# A nanobody against a DUF3870 protein, one variant at a time

Let's begin with the surface our nanobody covered: a patch of strands and loops, where acidic side chains lay beside hydrophobic ones, on a DUF3870 domain-containing protein from Bacillota. Every structure and binding outcome here was computed, not measured.

The target: MKTSEIFISGYARLPQGITAEEMYTVMVVGMVVDKDTGLILDVECSLVTDLAKKFIKDLLVGKSLEHISEIEEALTLRYFGSARKALISAIKIAYEKYRQILSES

The starting nanobody: EVQLLESGGGEVQPGGSLRLSCAASGFSEDIRSSSWYRQAPGKQREWVSHISSHGKTYYAESVKGRFTISRDNAKNTLYLQMSSLRAEDTAVYYCARYPIKRKGSPDVWGQGTLVTVKP

Predicted starting complex, target first:
């Protein structure tokens, strides 16, 4: 009996080079979300500086996955760090998982 | 139609405490997720705290350890206990309730109550 809190994540590749054997760097975004509201309660992303991690957390916490376009807009308008495209892609993958969880309930 | 009315705002010295209340009126039959937001002059409205329909509480980093959200379901009232207040906490505080059918942004907002922390 417990909680509407869920953890979801998404990822996107960040090609580092062009050799056939080179491992991709992966952008991972993890989110704690209140399933009942879509409210983002916590965020962590990989491969960014602590300053960038904090900026992304501050930008996204308090927004809702139900309004994914507002999240994309905020990142587009305010985050000009490296890997912005991968970050948005990873967030969209997490969003699709959230939508799948809701449809299964 | 449900209406939310905040009260308890006022002037306080730095380090002081205030307790905000948000009373719901009208048809208010379901326990719902609710939040406090605030808006300082010249700034965007920001999320402060959230309580889920199951009673778990969440806080913005800037207020953790100083603010406590709670809910009295029998009185249909949401509370925000604020302590160790700072000048940066000066803002109009709004309570908000989330919809059951459509998850997302709050669907009902109060008119706000002003909290002023004197320098």

Numbering runs sequentially along each chain, without an antibody scheme. Initially, the binder's CDR2 met the target's N-terminus, Asp34 and Asp36, while framework Trp47 rested on target Val61 and Gly62. Each variant was made from the best design so far and ranked against it, so try guessing as we go.

## 1. D107E

Binder Asp107, in CDR3, had no lasting contact with the target. According to the model, D107E likely enhanced binding, and it was kept.

Glu107 just reached target His67. The binder also shifted, bringing its Arg32 against target Asp36 and its Tyr37 into a hydrogen bond with the Gly62 backbone, so the benefit may have been indirect.

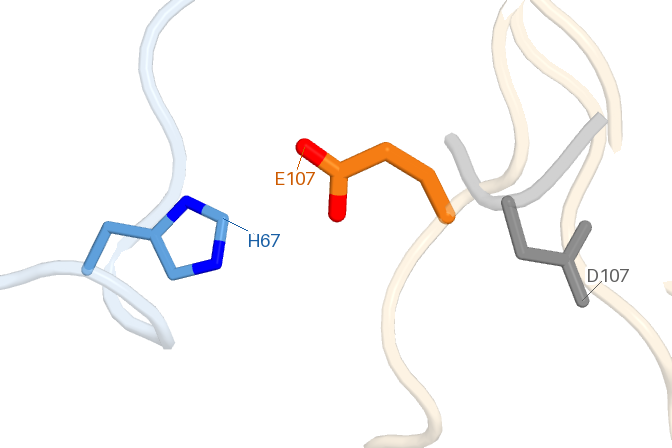
D107E beside target His67, with the old side chain gray, the new one orange and target residues blue. Here and below, any dashes link polar atoms that lie close in one sampled model; a bond that most other predictions lack is treated as absent in the text.

## 2. E107A

Next, the glutamate grazing target His67 became alanine. When E107A was applied, predicted binding went down.

Ala107 found no stable partner, the binder moved, and its Ser53 lost a hydrogen bond to target Asp36. A longer polar side chain perhaps supported a better orientation.

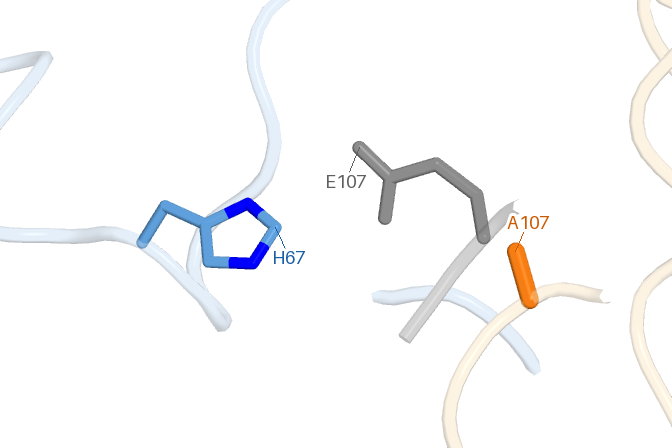
E107A with target His67.

## 3. S53R

In CDR2, Ser53 hydrogen-bonded to target Asp36. Under S53R, the modelled interface became stronger, and the change was carried forward.

Arg53 formed a salt bridge with that same aspartate. A positive charge plausibly suited this acidic loop better than a neutral hydroxyl.

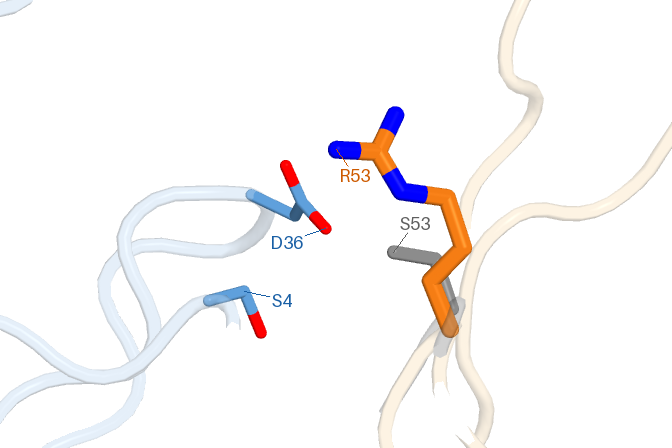
S53R with target Ser4 and Asp36.

## 4. K56R

Further along CDR2, Lys56 made a salt bridge with Glu5 on a target strand. In the K56R variant, predicted recognition of the target was poorer.

Arginine preserved the bridge, so the contacts did not explain the drop. Conserving charge was no guarantee.

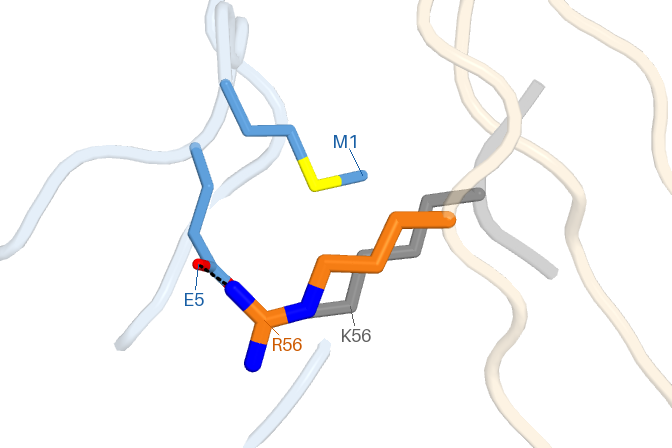
K56R with target Met1 and Glu5.

## 5. K56L

What about replacing that lysine, paired with target Glu5, with leucine? With K56L, computed binding came out weaker than for the best design so far.

Leu56 lost the bridge and only brushed target Met1. A hydrophobic side chain may have been poorly suited to these polar surroundings.

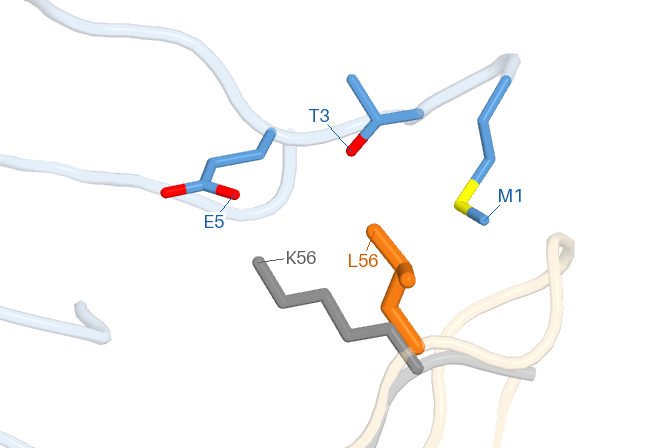
K56L with target Met1, Thr3 and Glu5.

## 6. R32N+Y98D

CDR1 Arg32 lay against target Asp36, and CDR3 Tyr98 against Thr37. The model suggested that R32N+Y98D likely diminished binding.

Asn32 lost its hold, while Asp98 still touched Thr37. Removing a positive charge and adding a negative one near an acidic loop could both have hurt, but their effects could not be separated.

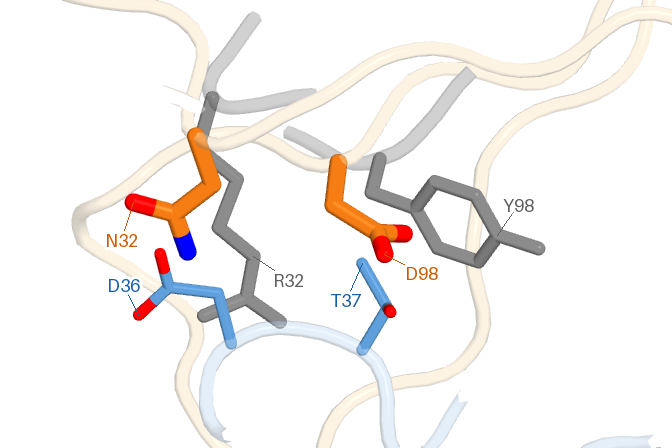
R32N+Y98D with target Asp36 and Thr37.

## 7. R53Q

Back in CDR2, Arg53 held its salt bridge to target Asp36. Once R53Q was applied, expected binding fell.

Gln53 offered a neutral hydrogen bond to Asp36, as serine had. That suggested charge was useful here, at least in this design.

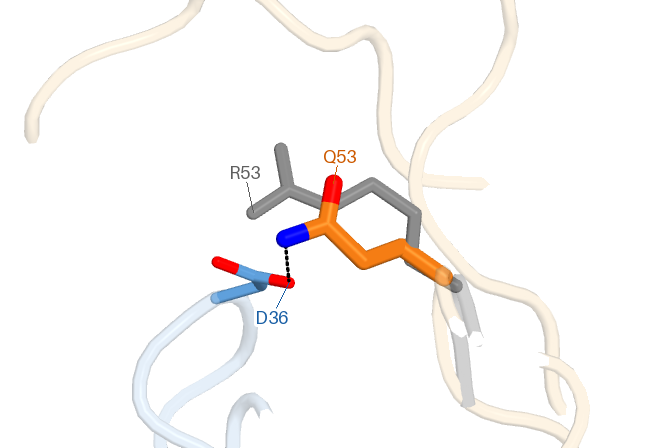
R53Q with target Asp36.

## 8. S52R

Next door, binder Ser52 lightly touched target Ser4 and Asp34. Under S52R, the predicted interface became far weaker.

The binder could no longer be placed with confidence, leaving no new contacts to interpret. Arginine may simply have been too large for the space.

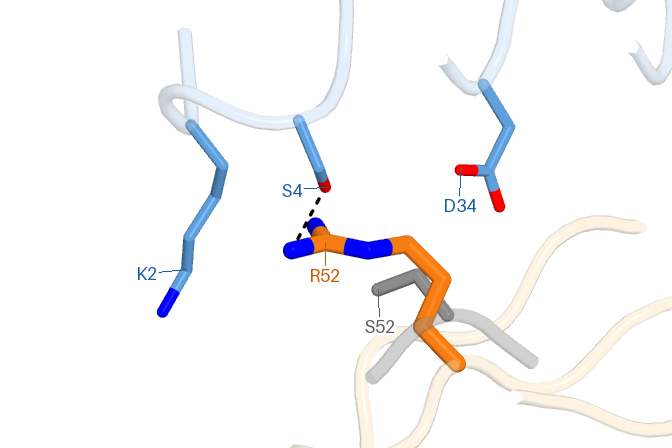
S52R with target Lys2, Ser4 and Asp34.

## 9. K56N

Binder Lys56, still bridged to target Glu5, now became asparagine. In the K56N variant, modelled recognition was essentially intact, and lysine stayed.

Asn56 merely skimmed target Lys2 and Thr3, so the bridge appeared dispensable. The contacts left unclear why asparagine was tolerated when arginine was not.

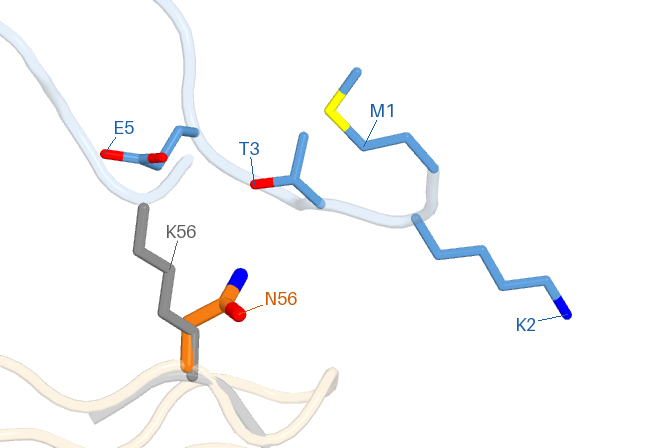
K56N with target Met1, Lys2, Thr3 and Glu5.

## 10. H54D

CDR2 His54 lay along target Lys2, Thr3 and Ser4. With H54D, predicted binding came out weaker than for the best design so far.

Asp54 touched and hydrogen-bonded to Thr3. Binder Arg53 gained contact with Ser4, but binder Tyr58 stopped packing against Glu5. The new bond probably could not replace the ring's broader coverage.

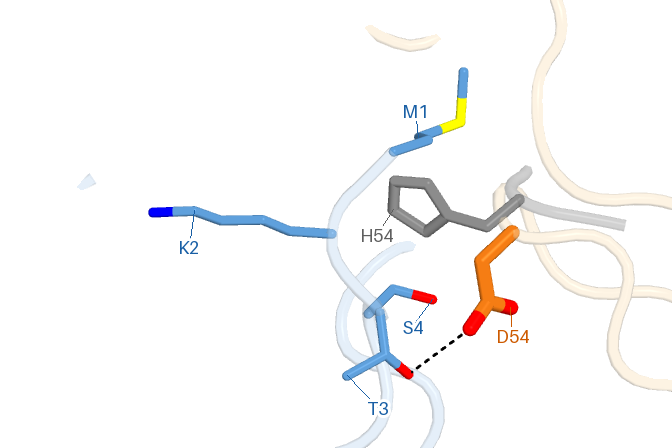
H54D with target Met1, Lys2, Thr3 and Ser4.

## 11. S33K+E107S

CDR1 Ser33 grazed target Asp34, Asp36 and Thr37, while binder Glu107 by now hydrogen-bonded to His67. By the model's account, S33K+E107S likely diminished binding severely.

No reliable arrangement of the complex emerged. Lysine might have crowded the interface despite its complementary charge, but shortening residue 107 could also have contributed.

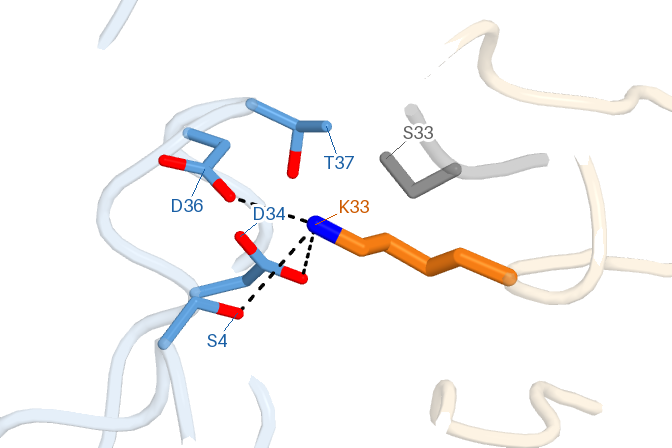
S33K with target Ser4, Asp34, Asp36 and Thr37.

## 12. S33G

The same serine, lightly touching target Asp34, Asp36 and Thr37, became glycine. When S33G was applied, computed binding went up, and glycine was retained.

Gly33 only brushed Thr37. Framework Gln44 gained packing and a hydrogen bond with Arg78 on a target helix, although binder Arg53 lost its bridge to Asp36. Removing the side chain perhaps let the interface settle differently.

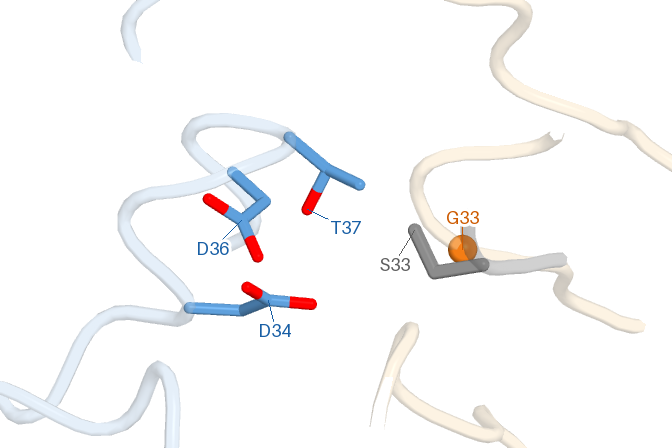
S33G with target Asp34, Asp36 and Thr37.

## 13. I31W+S52D

CDR1 Ile31 had no persistent target contact, and CDR2 Ser52 just reached target Ser4 and Asp34. Under I31W+S52D, the modelled interface became stronger, and both changes were kept.

Asp52 hydrogen-bonded to target Thr3 and the Ser4 backbone and nestled against Ser4, while Trp31 stayed unengaged. Binder Gln44 and Glu107 lost their packing against Arg78 and His67, respectively. Aspartate's new bonds offered a plausible explanation, but neither change was tested alone.

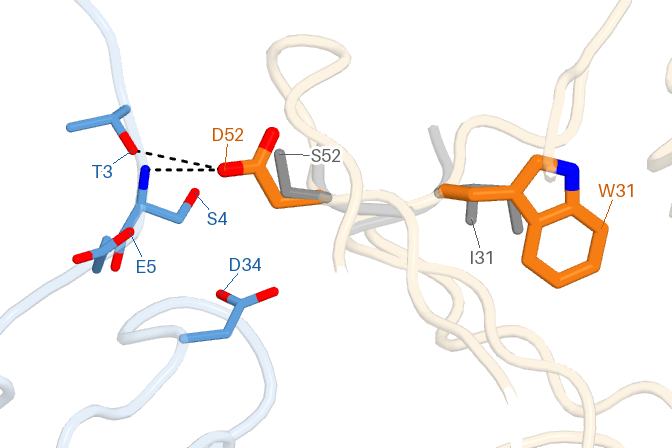
I31W+S52D with target Thr3, Ser4, Glu5 and Asp34.

## 14. R53T+H54D

Binder Arg53 now only grazed target Ser4 and Asp36, while His54 still covered target Lys2 through Ser4. In the R53T+H54D variant, predicted recognition was poorer.

Thr53 hydrogen-bonded to target Ser4 and Asp36, and Asp54 bonded to Ser4 and touched Lys2. However, binder Asp52 lost its hydrogen bonds to Thr3 and Ser4. The neighboring aspartates may have repelled each other or competed for partners.

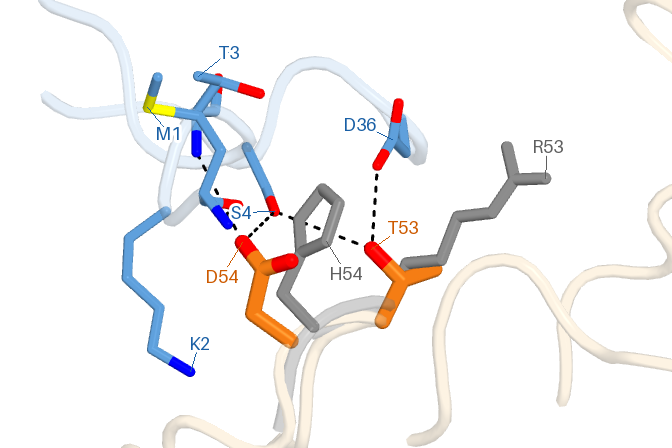
R53T+H54D with target Lys2, Thr3, Ser4 and Asp36.

## 15. E107Q

In CDR3, Glu107 hydrogen-bonded to target His67. With E107Q, expected binding came out about equal to the best design so far, which kept its glutamate.

Gln107 made no lasting contact. Given the poorer results with aspartate and alanine, side-chain length may have mattered more than charge or the bond itself.

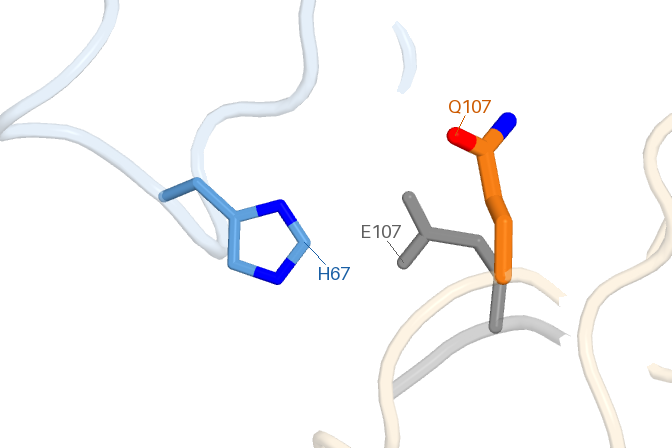
E107Q with target His67.

## 16. S105R

Nearby in CDR3, Ser105 had no regular partner on the target. From what the model said, S105R likely had no real effect on binding, and it was not adopted.

Arg105 was equally unengaged. Binder Arg102 gained hydrogen bonds to the target backbone at Lys35 and Asp36 and a salt bridge with Glu66. Why these brought no benefit was unclear.

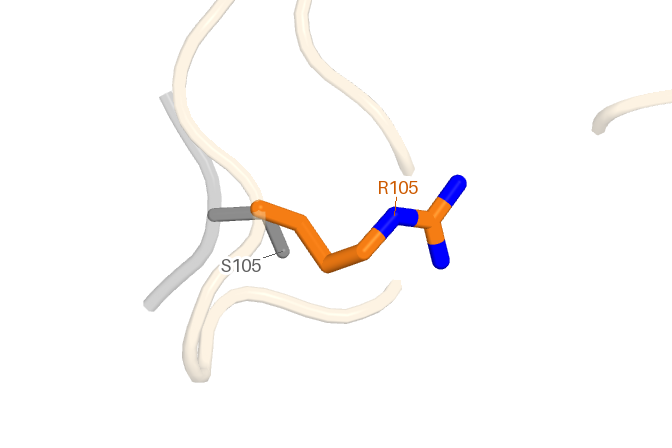
S105R, with no target residue close enough to draw.

## 17. H54W

Binder His54, resting on target Lys2, Thr3 and Ser4, became tryptophan. When H54W was applied, predicted binding stayed roughly flat, and histidine remained.

Trp54 covered the same residues, and binder His50 gained packing against target Asp34. Either aromatic ring seemed able to do the job.

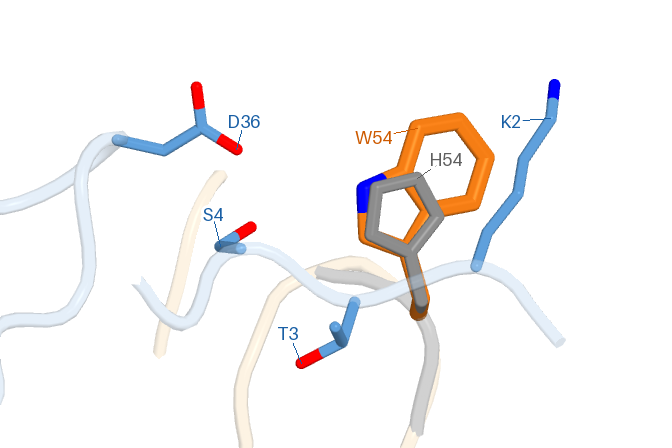
H54W with target Lys2, Thr3, Ser4 and Asp36.

## 18. R32N+H54D

Binder Arg32 now leaned on target Asp36, hydrogen-bonded to its backbone and made a salt bridge with Glu66. Binder His54 lay along Lys2 through Ser4. Under R32N+H54D, the computed interface became far weaker.

Asn32 kept the Asp36 contacts but lost Glu66. Asp54 touched Lys2 and bonded to Ser4 and the Thr3 backbone, while binder Asp52 again lost its hydrogen bonds. Losses in both binder loops probably added up, though their shares were unknown.

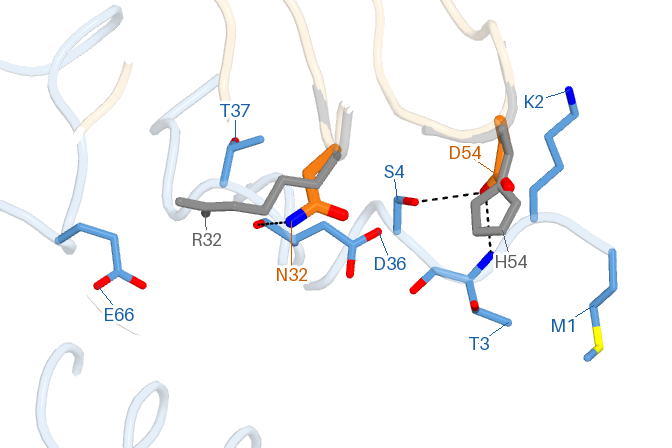
R32N+H54D with target Lys2, Thr3, Ser4, Asp36 and Glu66.

## What this target wants from a binder

The best design overall was variant 13, carrying I31W+S33G+S52D+S53R+D107E. It was predicted to bind far better than the start, with a confidently modelled interface.

Its sequence: EVQLLESGGGEVQPGGSLRLSCAASGFSEDWRGSSWYRQAPGKQREWVSHIDRHGKTYYAESVKGRFTISRDNAKNTLYLQMSSLRAEDTAVYYCARYPIKRKGSPEVWGQGTLVTVKP

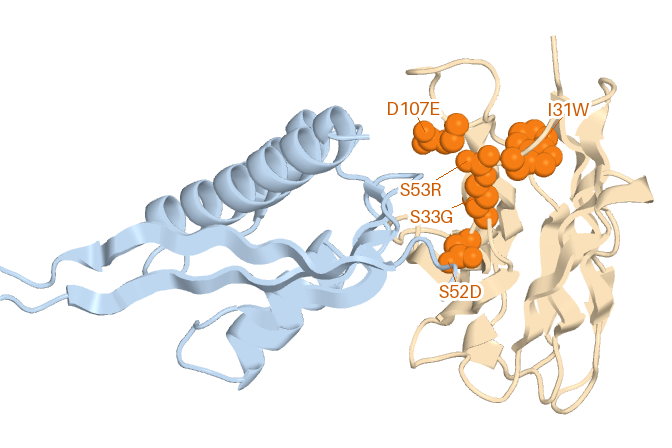
The whole final complex, with the target pale blue, the binder pale orange and side chains that differ from the start as orange spheres.

So what did the predictions favor? Along the target's N-terminus, they favored an aromatic ring at binder position 54, lysine or asparagine at 56, and a short hydrogen-bond acceptor at 52, tested only alongside Trp31. Near the acidic Asp36, they favored glycine at 33 and arginine at 32 and 53, although Arg32 was never changed alone and Arg53's bridge did not persist. At 107, a longer polar side chain, glutamate or glutamine, did best.

Several unchanged binder residues also carried the modelled interface. Trp47 covered target Val61 and Gly62, Tyr37 met Gly62, and Tyr98 rested on Thr37. His50 and Tyr58 combined packing on target leucines with hydrogen bonds to Asp34 and Glu5, respectively, and Gln44 reached Arg78.

The predictions argued against arginine at 52, aspartate at 54, arginine or leucine at 56, alanine at 107 and, less certainly, lysine at 33. Overall, they favored positive charge where it could reach the acidic surface, compact residues where room seemed scarce, and rings lying against the target's loops.